# Editing a nanobody against plant TOM20

A leucine sits in a short loop of plant TOM20, right after an asparagine and a proline, with a glutamate-rich helix close by. This mix of oily and acidic surface is the site our nanobody faces. TOM20 is a receptor that helps import proteins into mitochondria.

Target sequence: MDGMPTNDIDRQFFFEAALMTAEATYAKNPLDADNLTRWGGALLELSQFQQGPNCIKMVEDSISKLEEALEVNPRKHDTLWCLGNAYTSHAFLTPDHEVAKTYFRKASQYFQRAVEETARWPSDQLLA

Starting nanobody: EVQLVESGGGLVQAGGSLRLSCVASGIIFGLGLQAWYRQPPGNERDWVATIRSGKTKYADSVKGRFTVSRDNAKNTLYLQMNSLEPEDTATYYCWDGSGQIWGQGTLVTVSS

A model of the two together, with the target as the first chain:
Amino acid sequence: MDGMPTNDIDRQFFFEAALMTAEATYAKNPLDADNLTRWGGALLELSQFQQGPNCIKMVEDSISKLEEALEVNPRKHDTLWCLGNAYTSHAFLTPDHEVAKTYFRKASQYFQRAVEETARWPSDQLLA
Amino acid sequence: EVQLVESGGGLVQAGGSLRLSCVASGIIFGLGLQAWYRQPPGNERDWVATIRSGKTKYADSVKGRFTVSRDNAKNTLYLQMNSLEPEDTATYYCWDGSGQIWGQGTLVTVSS
């Protein structure tokens, strides 16, 4: 994979291409958890270039793909991290304080699960 | 020990039908995520059908001809294949999401 672009136009193009690749891959295998995670991550990155309702919709689409990835592989740590970030973004975009609290709570739960899976991964690789 | 065992493959004439079975042991399918894949000779493994919570999805190439189902009392996943065509020739694999495991595969050969 080529290195990440540094300017906004090139970053937007990069993630738009990633969406097209993710959609094509999904048509051939809808149970590819890595692809679903890349898709959700790309949507979250692209949301930063959107305004108002379009931003919120794109964050929601990101969450949808990432949750689908966890249905395929419930212990995938990079998916859990990305969900934590996506729910955090959703919370900051939510004006109703009580609803935003629920999104922050979900984000916290996903981050905690990601930490637990990351800790298990290093332990599984270390000889006890 | 978690294990998936496919059966029901064989030689069939074009236009015919077969029913594949996948019996799970050491894990319970329940309302979980299961799928059928197939690998044509010399090609990559392709997704065929998905079942979860009674909802099903199919690859375009098999839609209308194949049906995935699950019998939870027997802990068995099925693939009913009708109107078989020579391009359906492949090794068919069962996959379970909760176990993240594959079966051994069962060969289906469709002759002209």
């Amino acid at each position: 994979m080529d290195g990440m672009p540094t300017n906004d136009i090139d970053r937007q193009f990069f993630f738009e291409a990633a969406l097209m690749t993710a959609e094509a891959t999904y048509a051939k295998n809808p149970l590819d958890a890595d692809n679903l995670t890349r898709w959700g991550g790309a949507l979250l990155e692209l949301s930063q270039f959107q305004q108002g309702p379009n931003c919120i919709k794109m964050v929601e689409d990101s969450i949808s793909k990432l949750e689908e990835a966890l249905e395929v592989n419930p212990r995938k740590h990079d998916t859990l991290w990305c969900l934590g970030n996506a729910y955090t973004s959703h919370a900051f975009l939510t004006p109703d304080h009580e609803v935003a609290k629920t999104y922050f709570r979900k984000a916290s739960q996903y981050f905690q699960r990601a930490v637990e899976e990351t800790a298990r991964w290093p332990s599984d690789q270390l000889l006890a | 020990e978690v294990q998936l065992v496919e059966s029901g493959g064989g030689l069939v004439q074009a236009g015919g039908s077969l029913r594949l079975s996948c019996v799970a042991s050491g894990i319970i399918f329940g309302l979980g995520l299961q799928a059928w894949y197939r690998q044509p000779p010399g090609n990559e493994r392709d997704w065929v059908a998905t079942i979860r919570s009674g909802k099903t999805k199919y690859a375009d190439s098999v839609k209308g001809r194949f049906t995935v189902s699950r019998d939870n009392a027997k802990n068995t996943l099925y693939l009913q294949m009708n109107s078989l065509e020579p391009e359906d020739t492949a090794t068919y694999y069962c996959w379970d999401g909760s176990g993240q495991i594959w079966g051994q595969g069962t060969l289906v050969t469709v002759s002209s």

Structures and binding changes here all come from computation, not from the lab. Residues are numbered sequentially along each chain, not by an antibody scheme.

At the start, the binder's Leu33, Thr50 and Trp95 gather around that leucine, the target's Leu31. Framework residues Tyr37 and Trp47 meet the target's Asn29, Arg52 forms a salt bridge with its Glu71, and Gln100 hydrogen-bonds to its Val72 backbone. Every edit is to the binder, and each variant is built from and compared with the reference, the best design so far.

## T50Y and S98P

The predicted effect of T50Y with S98P on binding is favorable. In CDR2, Tyr50 keeps threonine's contact with the target's Leu31, which Trp47 now reaches too. In CDR3, Ser98 had no lasting partner, whereas Pro98 rests against the target's Pro74. Both edits add nonpolar surface, and either could be responsible. This variant becomes the reference.

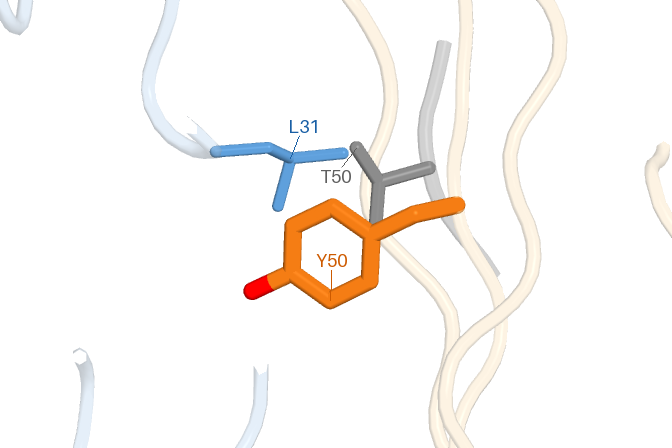
T50Y beside the target's Leu31, with the old side chain gray, the new one orange and target residues blue. Only one of the repeated predictions is pictured each time, with dashes for its possible hydrogen bonds; the text follows the consensus of the predictions, so the two can differ.

## L33F, K55G and G97V

Applied to this binder, L33F, K55G and G97V yield a looser predicted binder. In CDR1, Phe33 holds on to the target's Leu31 but trades Val72 for Glu71. Val97 in CDR3 leans on Val72, which glycine only grazed, and position 55 in CDR2 has no regular partner either way. Meanwhile Trp47 loses the target's Leu31 and Arg52 stops lying against Glu71, so the added bulk may be displacing useful neighbors. The edits are dropped.

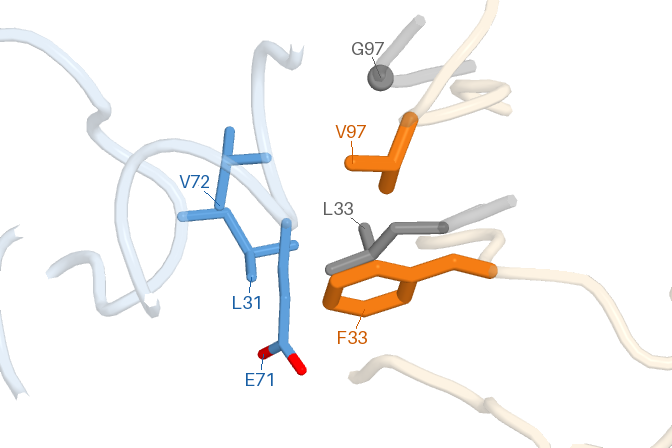
L33F and G97V near the target's Leu31, Glu71 and Val72.

## S53N, K57L and P98I

Under S53N, K57L and P98I, predicted affinity goes up. In CDR2, Lys57 only brushed the target's Tyr26, while Leu57 settles against both Tyr26 and Pro30, rings well suited to an oily side chain. Neither Asn53 nor Ile98 holds a contact, so the link from position 98 to the target's Pro74 goes.

Elsewhere, Tyr50 gains hydrogen bonds to the target's Tyr26 and Glu68, and Arg52 comes to rest on Glu68. Tyr37 loses its hydrogen bond to the target's Asn29, and Trp95 leaves Leu31 and Val72. The grip seems to shift toward CDR2. All three edits enter the reference.

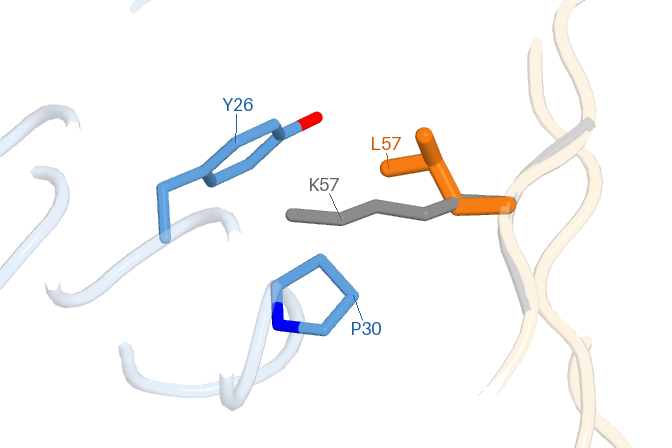
K57L with the target's Tyr26 and Pro30, the old binder overlaid on the new pose.

## L57S

The computed verdict on L57S is reduced binding. Serine gives up leucine's contacts with the target's Tyr26 and Pro30, probably because it is too short and polar to cover them. Tyr37 and Trp47 also lose the target's Leu31, and renewed contacts from Tyr37 to Asn29 and Trp95 to Leu31 do not make up the difference. This lone edit shows that Leu57 matters in the model, and it stays.

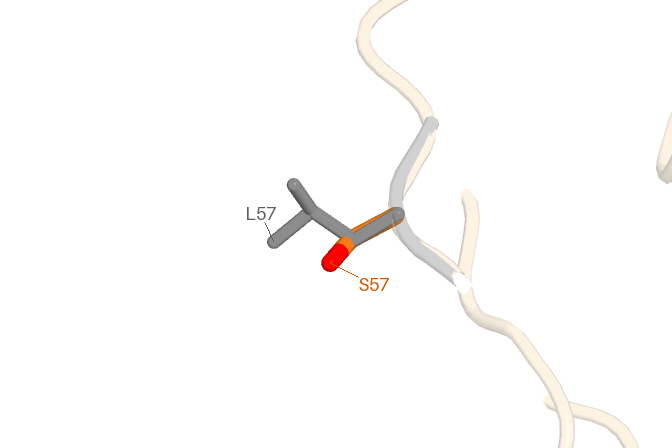
L57S, with the old binder overlaid on the new pose and no target residue near enough to draw.

## I98P

Taken on its own, I98P appears to favor predicted binding. Where Ile98 had no stable contact, Pro98 lies against the target's Glu71. Leu33 gains a backbone hydrogen bond to that glutamate and Trp95 takes over the target's Val72 from Leu33, though Gln100 loses a hydrogen bond to the Glu71 backbone.

Proline restricts the backbone and may hold CDR3 in a helpful shape. The earlier gain evidently came despite P98I. Pro98 returns to the reference.

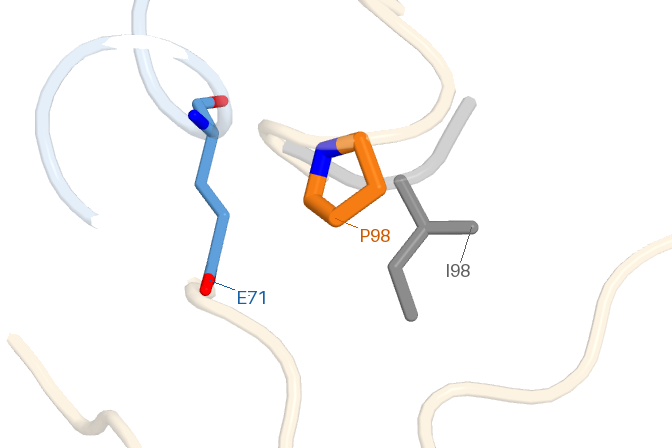
I98P next to the target's Glu71.

## Y50T, L57K and G99N

When placed in the reference, Y50T, L57K and G99N shift predicted binding sharply for the worse. Thr50 still touches the target's Leu31 but lacks tyrosine's contact with Pro30 and its hydrogen bonds to Tyr26 and Glu68. Lys57 merely skims Tyr26 and Pro30, and Asn99 in CDR3 is as unengaged as the glycine it replaces.

The binder moves, losing the bonds from Leu33 to the target's Glu71 and from Trp47 to its Lys28 backbone. The two CDR2 reversions are the likely cause, though they cannot be separated here. The reference stands.

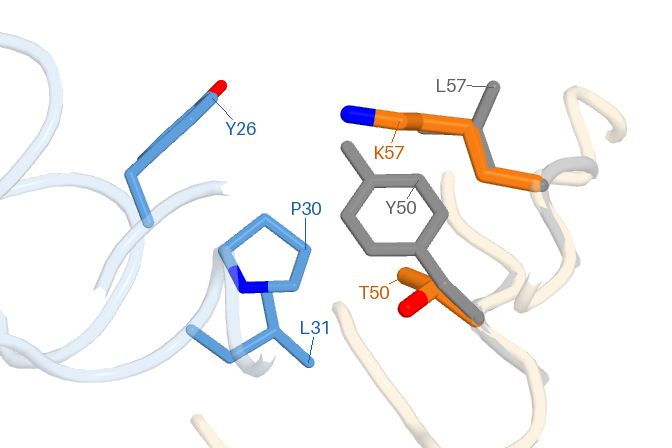
Y50T and L57K near the target's Tyr26, Pro30 and Leu31, the old binder overlaid on the new pose.

## K55L

The predicted effect of K55L on binding is neutral. Lys55 hydrogen-bonds to the target's Tyr26 but sits near the like charge of its Lys65. Leucine removes both the bond and the repulsion, which may roughly cancel, and makes only glancing contact with Tyr26. Gln100 regains its bond to the target's Glu71 backbone. With no net gain, Lys55 stays.

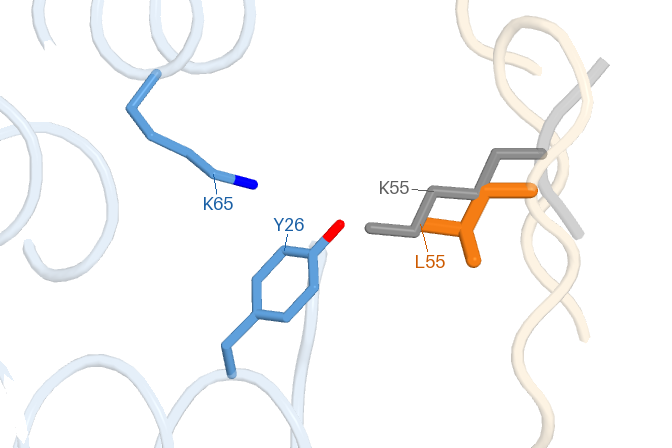
K55L near the target's Tyr26 and Lys65.

## L33F

Applied alone to this binder, L33F yields a far looser predicted binder. Leu33 fits against the target's Leu31 and Glu71 while hydrogen-bonding to the latter through its backbone. With phenylalanine, the model cannot place the nanobody reliably, so there are no new contacts to read. A broad, rigid ring plausibly crowds this spot. Leu33 is kept.

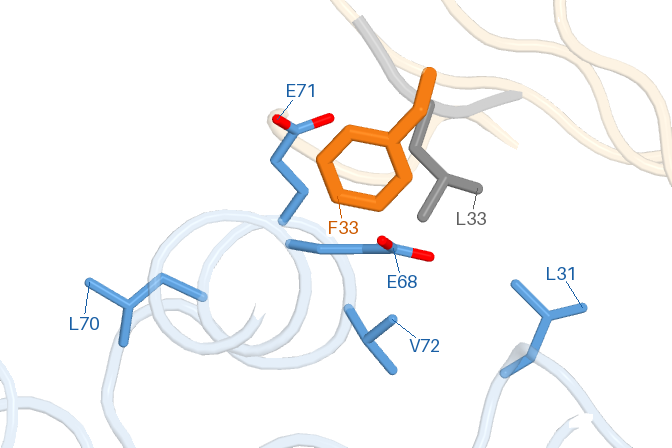
L33F among the target's Leu31, Glu68, Glu71 and Val72, the variant overlaid on the earlier pose.

## P98Y

Under P98Y, predicted affinity goes down. Tyr98 loses proline's contact with the target's Glu71 and finds no replacement. Leu33's backbone bond to Glu71 disappears, and the target's Val72 passes from Trp95 back to Leu33. This resembles the Ile98 arrangement, suggesting that proline's shape counts for more than side-chain size. Pro98 remains.

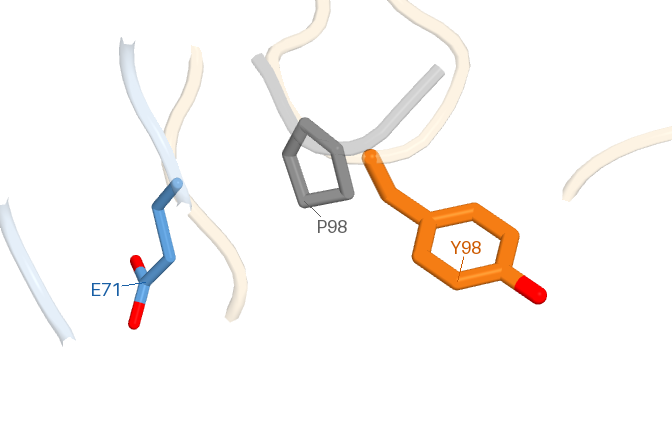
P98Y beside the target's Glu71.

## R52N, L57W and G97Y

The computed verdict on R52N, L57W and G97Y is greatly reduced binding. Arg52 in CDR2 forms salt bridges with the target's Glu68 and Glu71, which short, neutral asparagine cannot do. Large rings also replace Leu57, by the target's Tyr26 and Pro30, and Gly97, at the edge of Glu71. No dependable pose emerges, so the blame cannot be divided. None is kept.

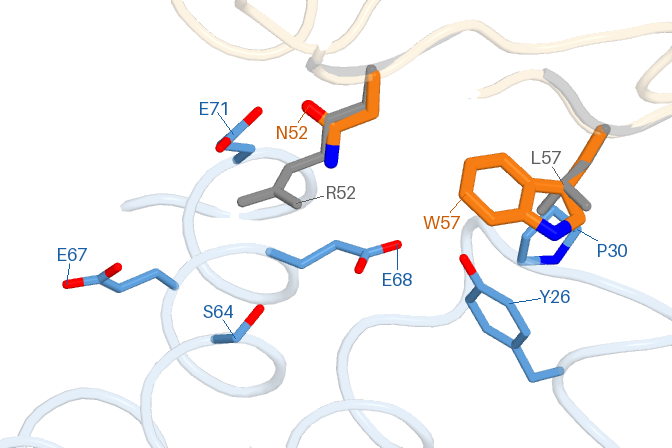
R52N and L57W with the target's Tyr26, Pro30, Glu68 and Glu71, the variant overlaid on the earlier pose.

## L33F and Q100Y

Taken together, L33F and Q100Y appear to strongly disfavor predicted binding. Gln100 in CDR3 hydrogen-bonds to the target's Val72 backbone and touches Pro74, but the pose is too uncertain to show what tyrosine does there. Since L33F alone causes a large drop, this says little about Tyr100. Both are set aside.

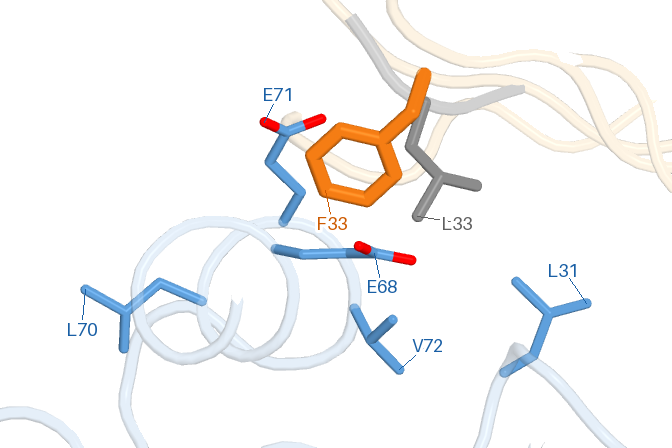
L33F near the target's Leu31, Glu71 and Val72, the variant overlaid on the earlier pose.

## K55R and G97D

When placed in the reference, K55R and G97D shift predicted binding steeply downward, leaving no trustworthy pose. Arginine retains the positive charge near the target's Lys65, while aspartate puts a negative one where Gly97 grazed the target's Glu71. Repulsion from that acidic helix is a reasonable guess, but neither edit is tested alone. Neither is adopted.

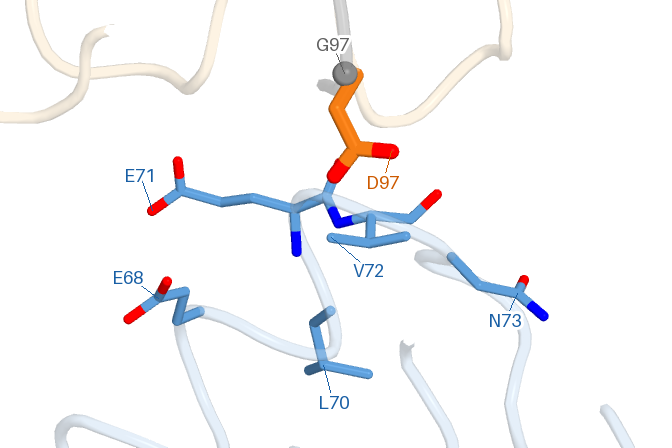
G97D near the target's Glu68, Glu71 and Val72, the variant overlaid on the earlier pose.

## Y50M and R52N

The predicted effect of Y50M with R52N is severely detrimental, and the binder's placement becomes uncertain. Methionine is oily enough for the target's Pro30 and Leu31 but has no hydroxyl for Tyr26 and Glu68. With Arg52's salt bridges also removed, both polar links to the target's Glu68 are gone, which may explain the drop. The reference is unchanged.

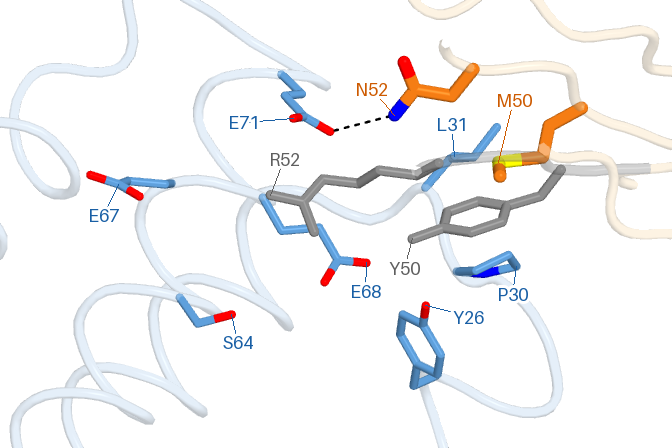
Y50M and R52N with the target's Tyr26, Pro30, Leu31, Glu68 and Glu71.

## Y50W, R52N and Q100W

Applied to this binder, Y50W, R52N and Q100W yield a much looser predicted binder, with no settled pose. Trp50 is aromatic but lacks tyrosine's hydroxyl, and Trp100 replaces the amide beside the target's Val72. Every variant with R52N fares badly, which points toward the lost charge, though other edits always accompany it. All three are discarded.

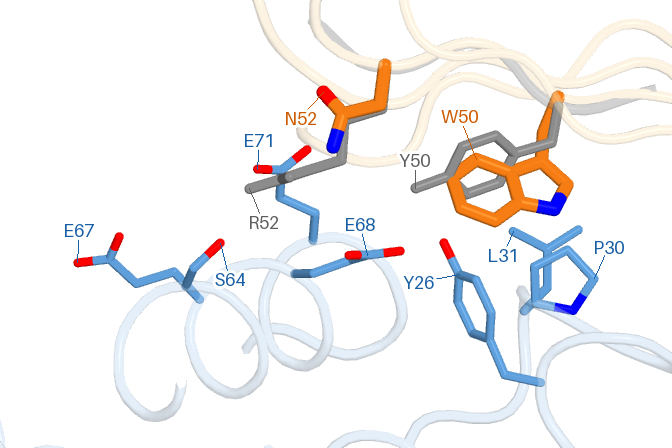
Y50W and R52N near the target's Tyr26, Leu31, Glu68 and Glu71, the variant overlaid on the earlier pose.

## P98I and Q100Y

Under P98I and Q100Y, predicted affinity falls steeply. The edits remove the proline against the target's Glu71 and the glutamine against Val72 and Pro74, and the model finds no convincing pose. An earlier reference accommodated Ile98 with its interface largely intact, so Tyr100 probably adds to the damage, alone or in combination. Neither goes forward.

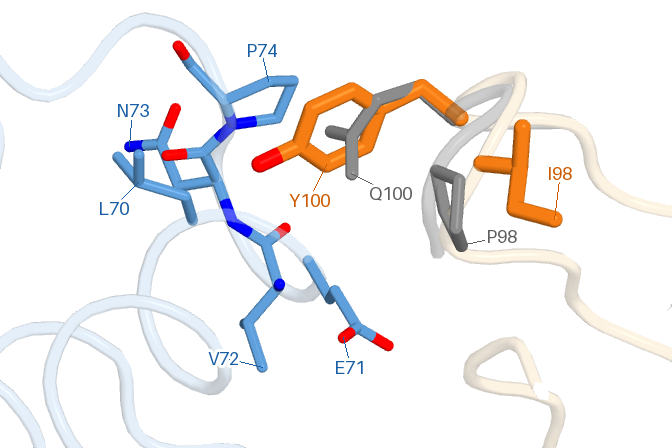
P98I and Q100Y by the target's Glu71, Val72 and Pro74, the variant overlaid on the earlier pose.

## L57Y and W95N

The computed verdict on L57Y and W95N is much weaker binding. Tyrosine brings a ring to where leucine met the target's Tyr26 and Pro30, and asparagine removes the CDR3 tryptophan that covered its Val72. Either could hurt, and the pose is too doubtful to tell which. The reference holds.

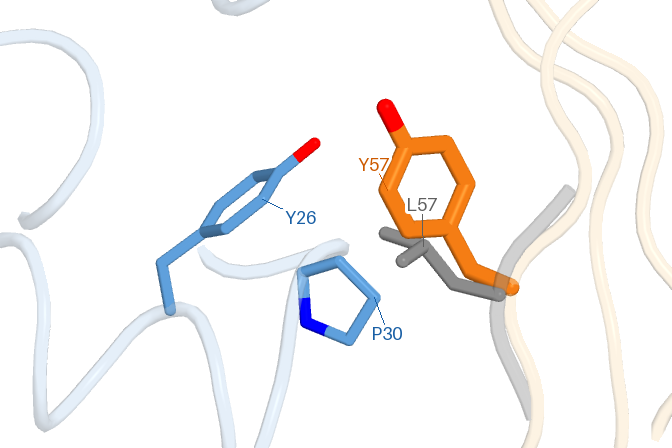
L57Y by the target's Tyr26 and Pro30, the variant overlaid on the earlier pose.

## L57F

Taken on its own, L57F appears to strongly disfavor predicted binding. Phe57 fails to keep leucine's contacts with the target's Tyr26 and Pro30. Trp47 loses the target's Asn29 and Leu31, and Leu33 its backbone bond to Glu71. New contacts from Asn53 to Glu71 and Gln100 to Asn73 do not compensate. Being oily is apparently not enough at position 57, where leucine's branched shape seems to fit. Leu57 stays.

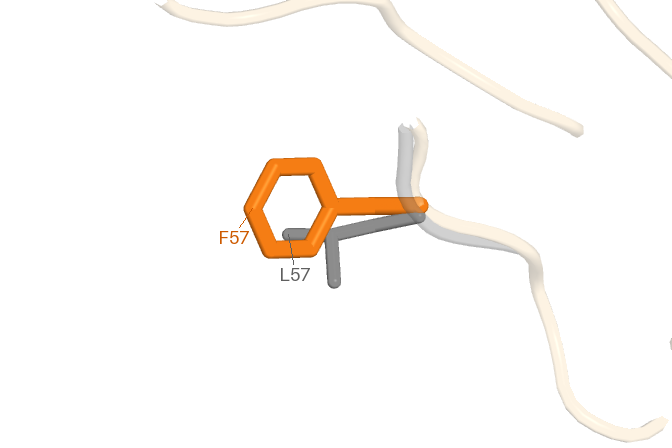
L57F, with the old binder overlaid on the new pose and no target residue within drawing range.

## What this target wants

The best design is the one reached with I98P. It differs from the start by T50Y, S53N, K57L and S98P, has a confidently modelled interface, and is predicted to bind far better.

Final sequence: EVQLVESGGGLVQAGGSLRLSCVASGIIFGLGLQAWYRQPPGNERDWVAYIRNGKTLYADSVKGRFTVSRDNAKNTLYLQMNSLEPEDTATYYCWDGPGQIWGQGTLVTVSS

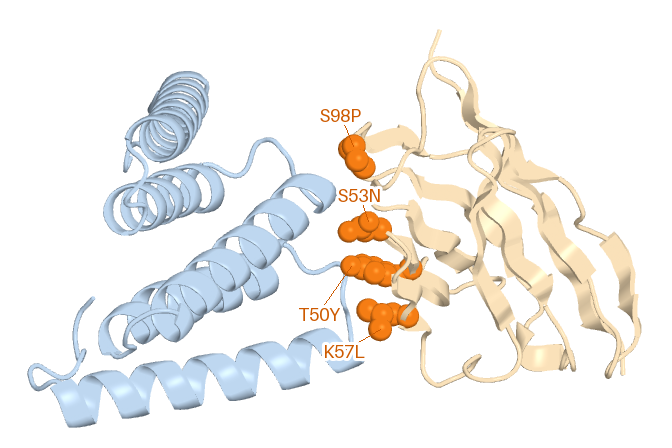
The final complex, with the target pale blue, the binder pale orange and side chains that differ from the start as orange spheres.

The predictions favor a binder that covers the target's loop and pairs with its acidic helix. Leu33, Tyr37, Trp47 and Tyr50 surround the target's Leu31, while Leu57 covers its Tyr26 and Pro30. Tyr50's hydroxyl reaches the target's Tyr26 and Glu68, and Arg52 supplies a long, positive side chain for Glu68 and Glu71. In CDR3, Pro98 meets the target's Glu71, with Trp95 and Gln100 at its Val72.

Single edits give the firmest support for leucine at 33 and 57 and proline at 98. The case for Tyr50, Arg52, Trp95 and Gln100 rests on contacts and combined edits. Position 55 accepts lysine or leucine, and Asn53 has no demonstrated role.

The predictions argue against phenylalanine at 33, a small polar or aromatic residue at 57, and isoleucine or tyrosine at 98. More tentatively, they warn against removing the charge at 52, adding bulk or acid at 97, and placing a large ring at 100.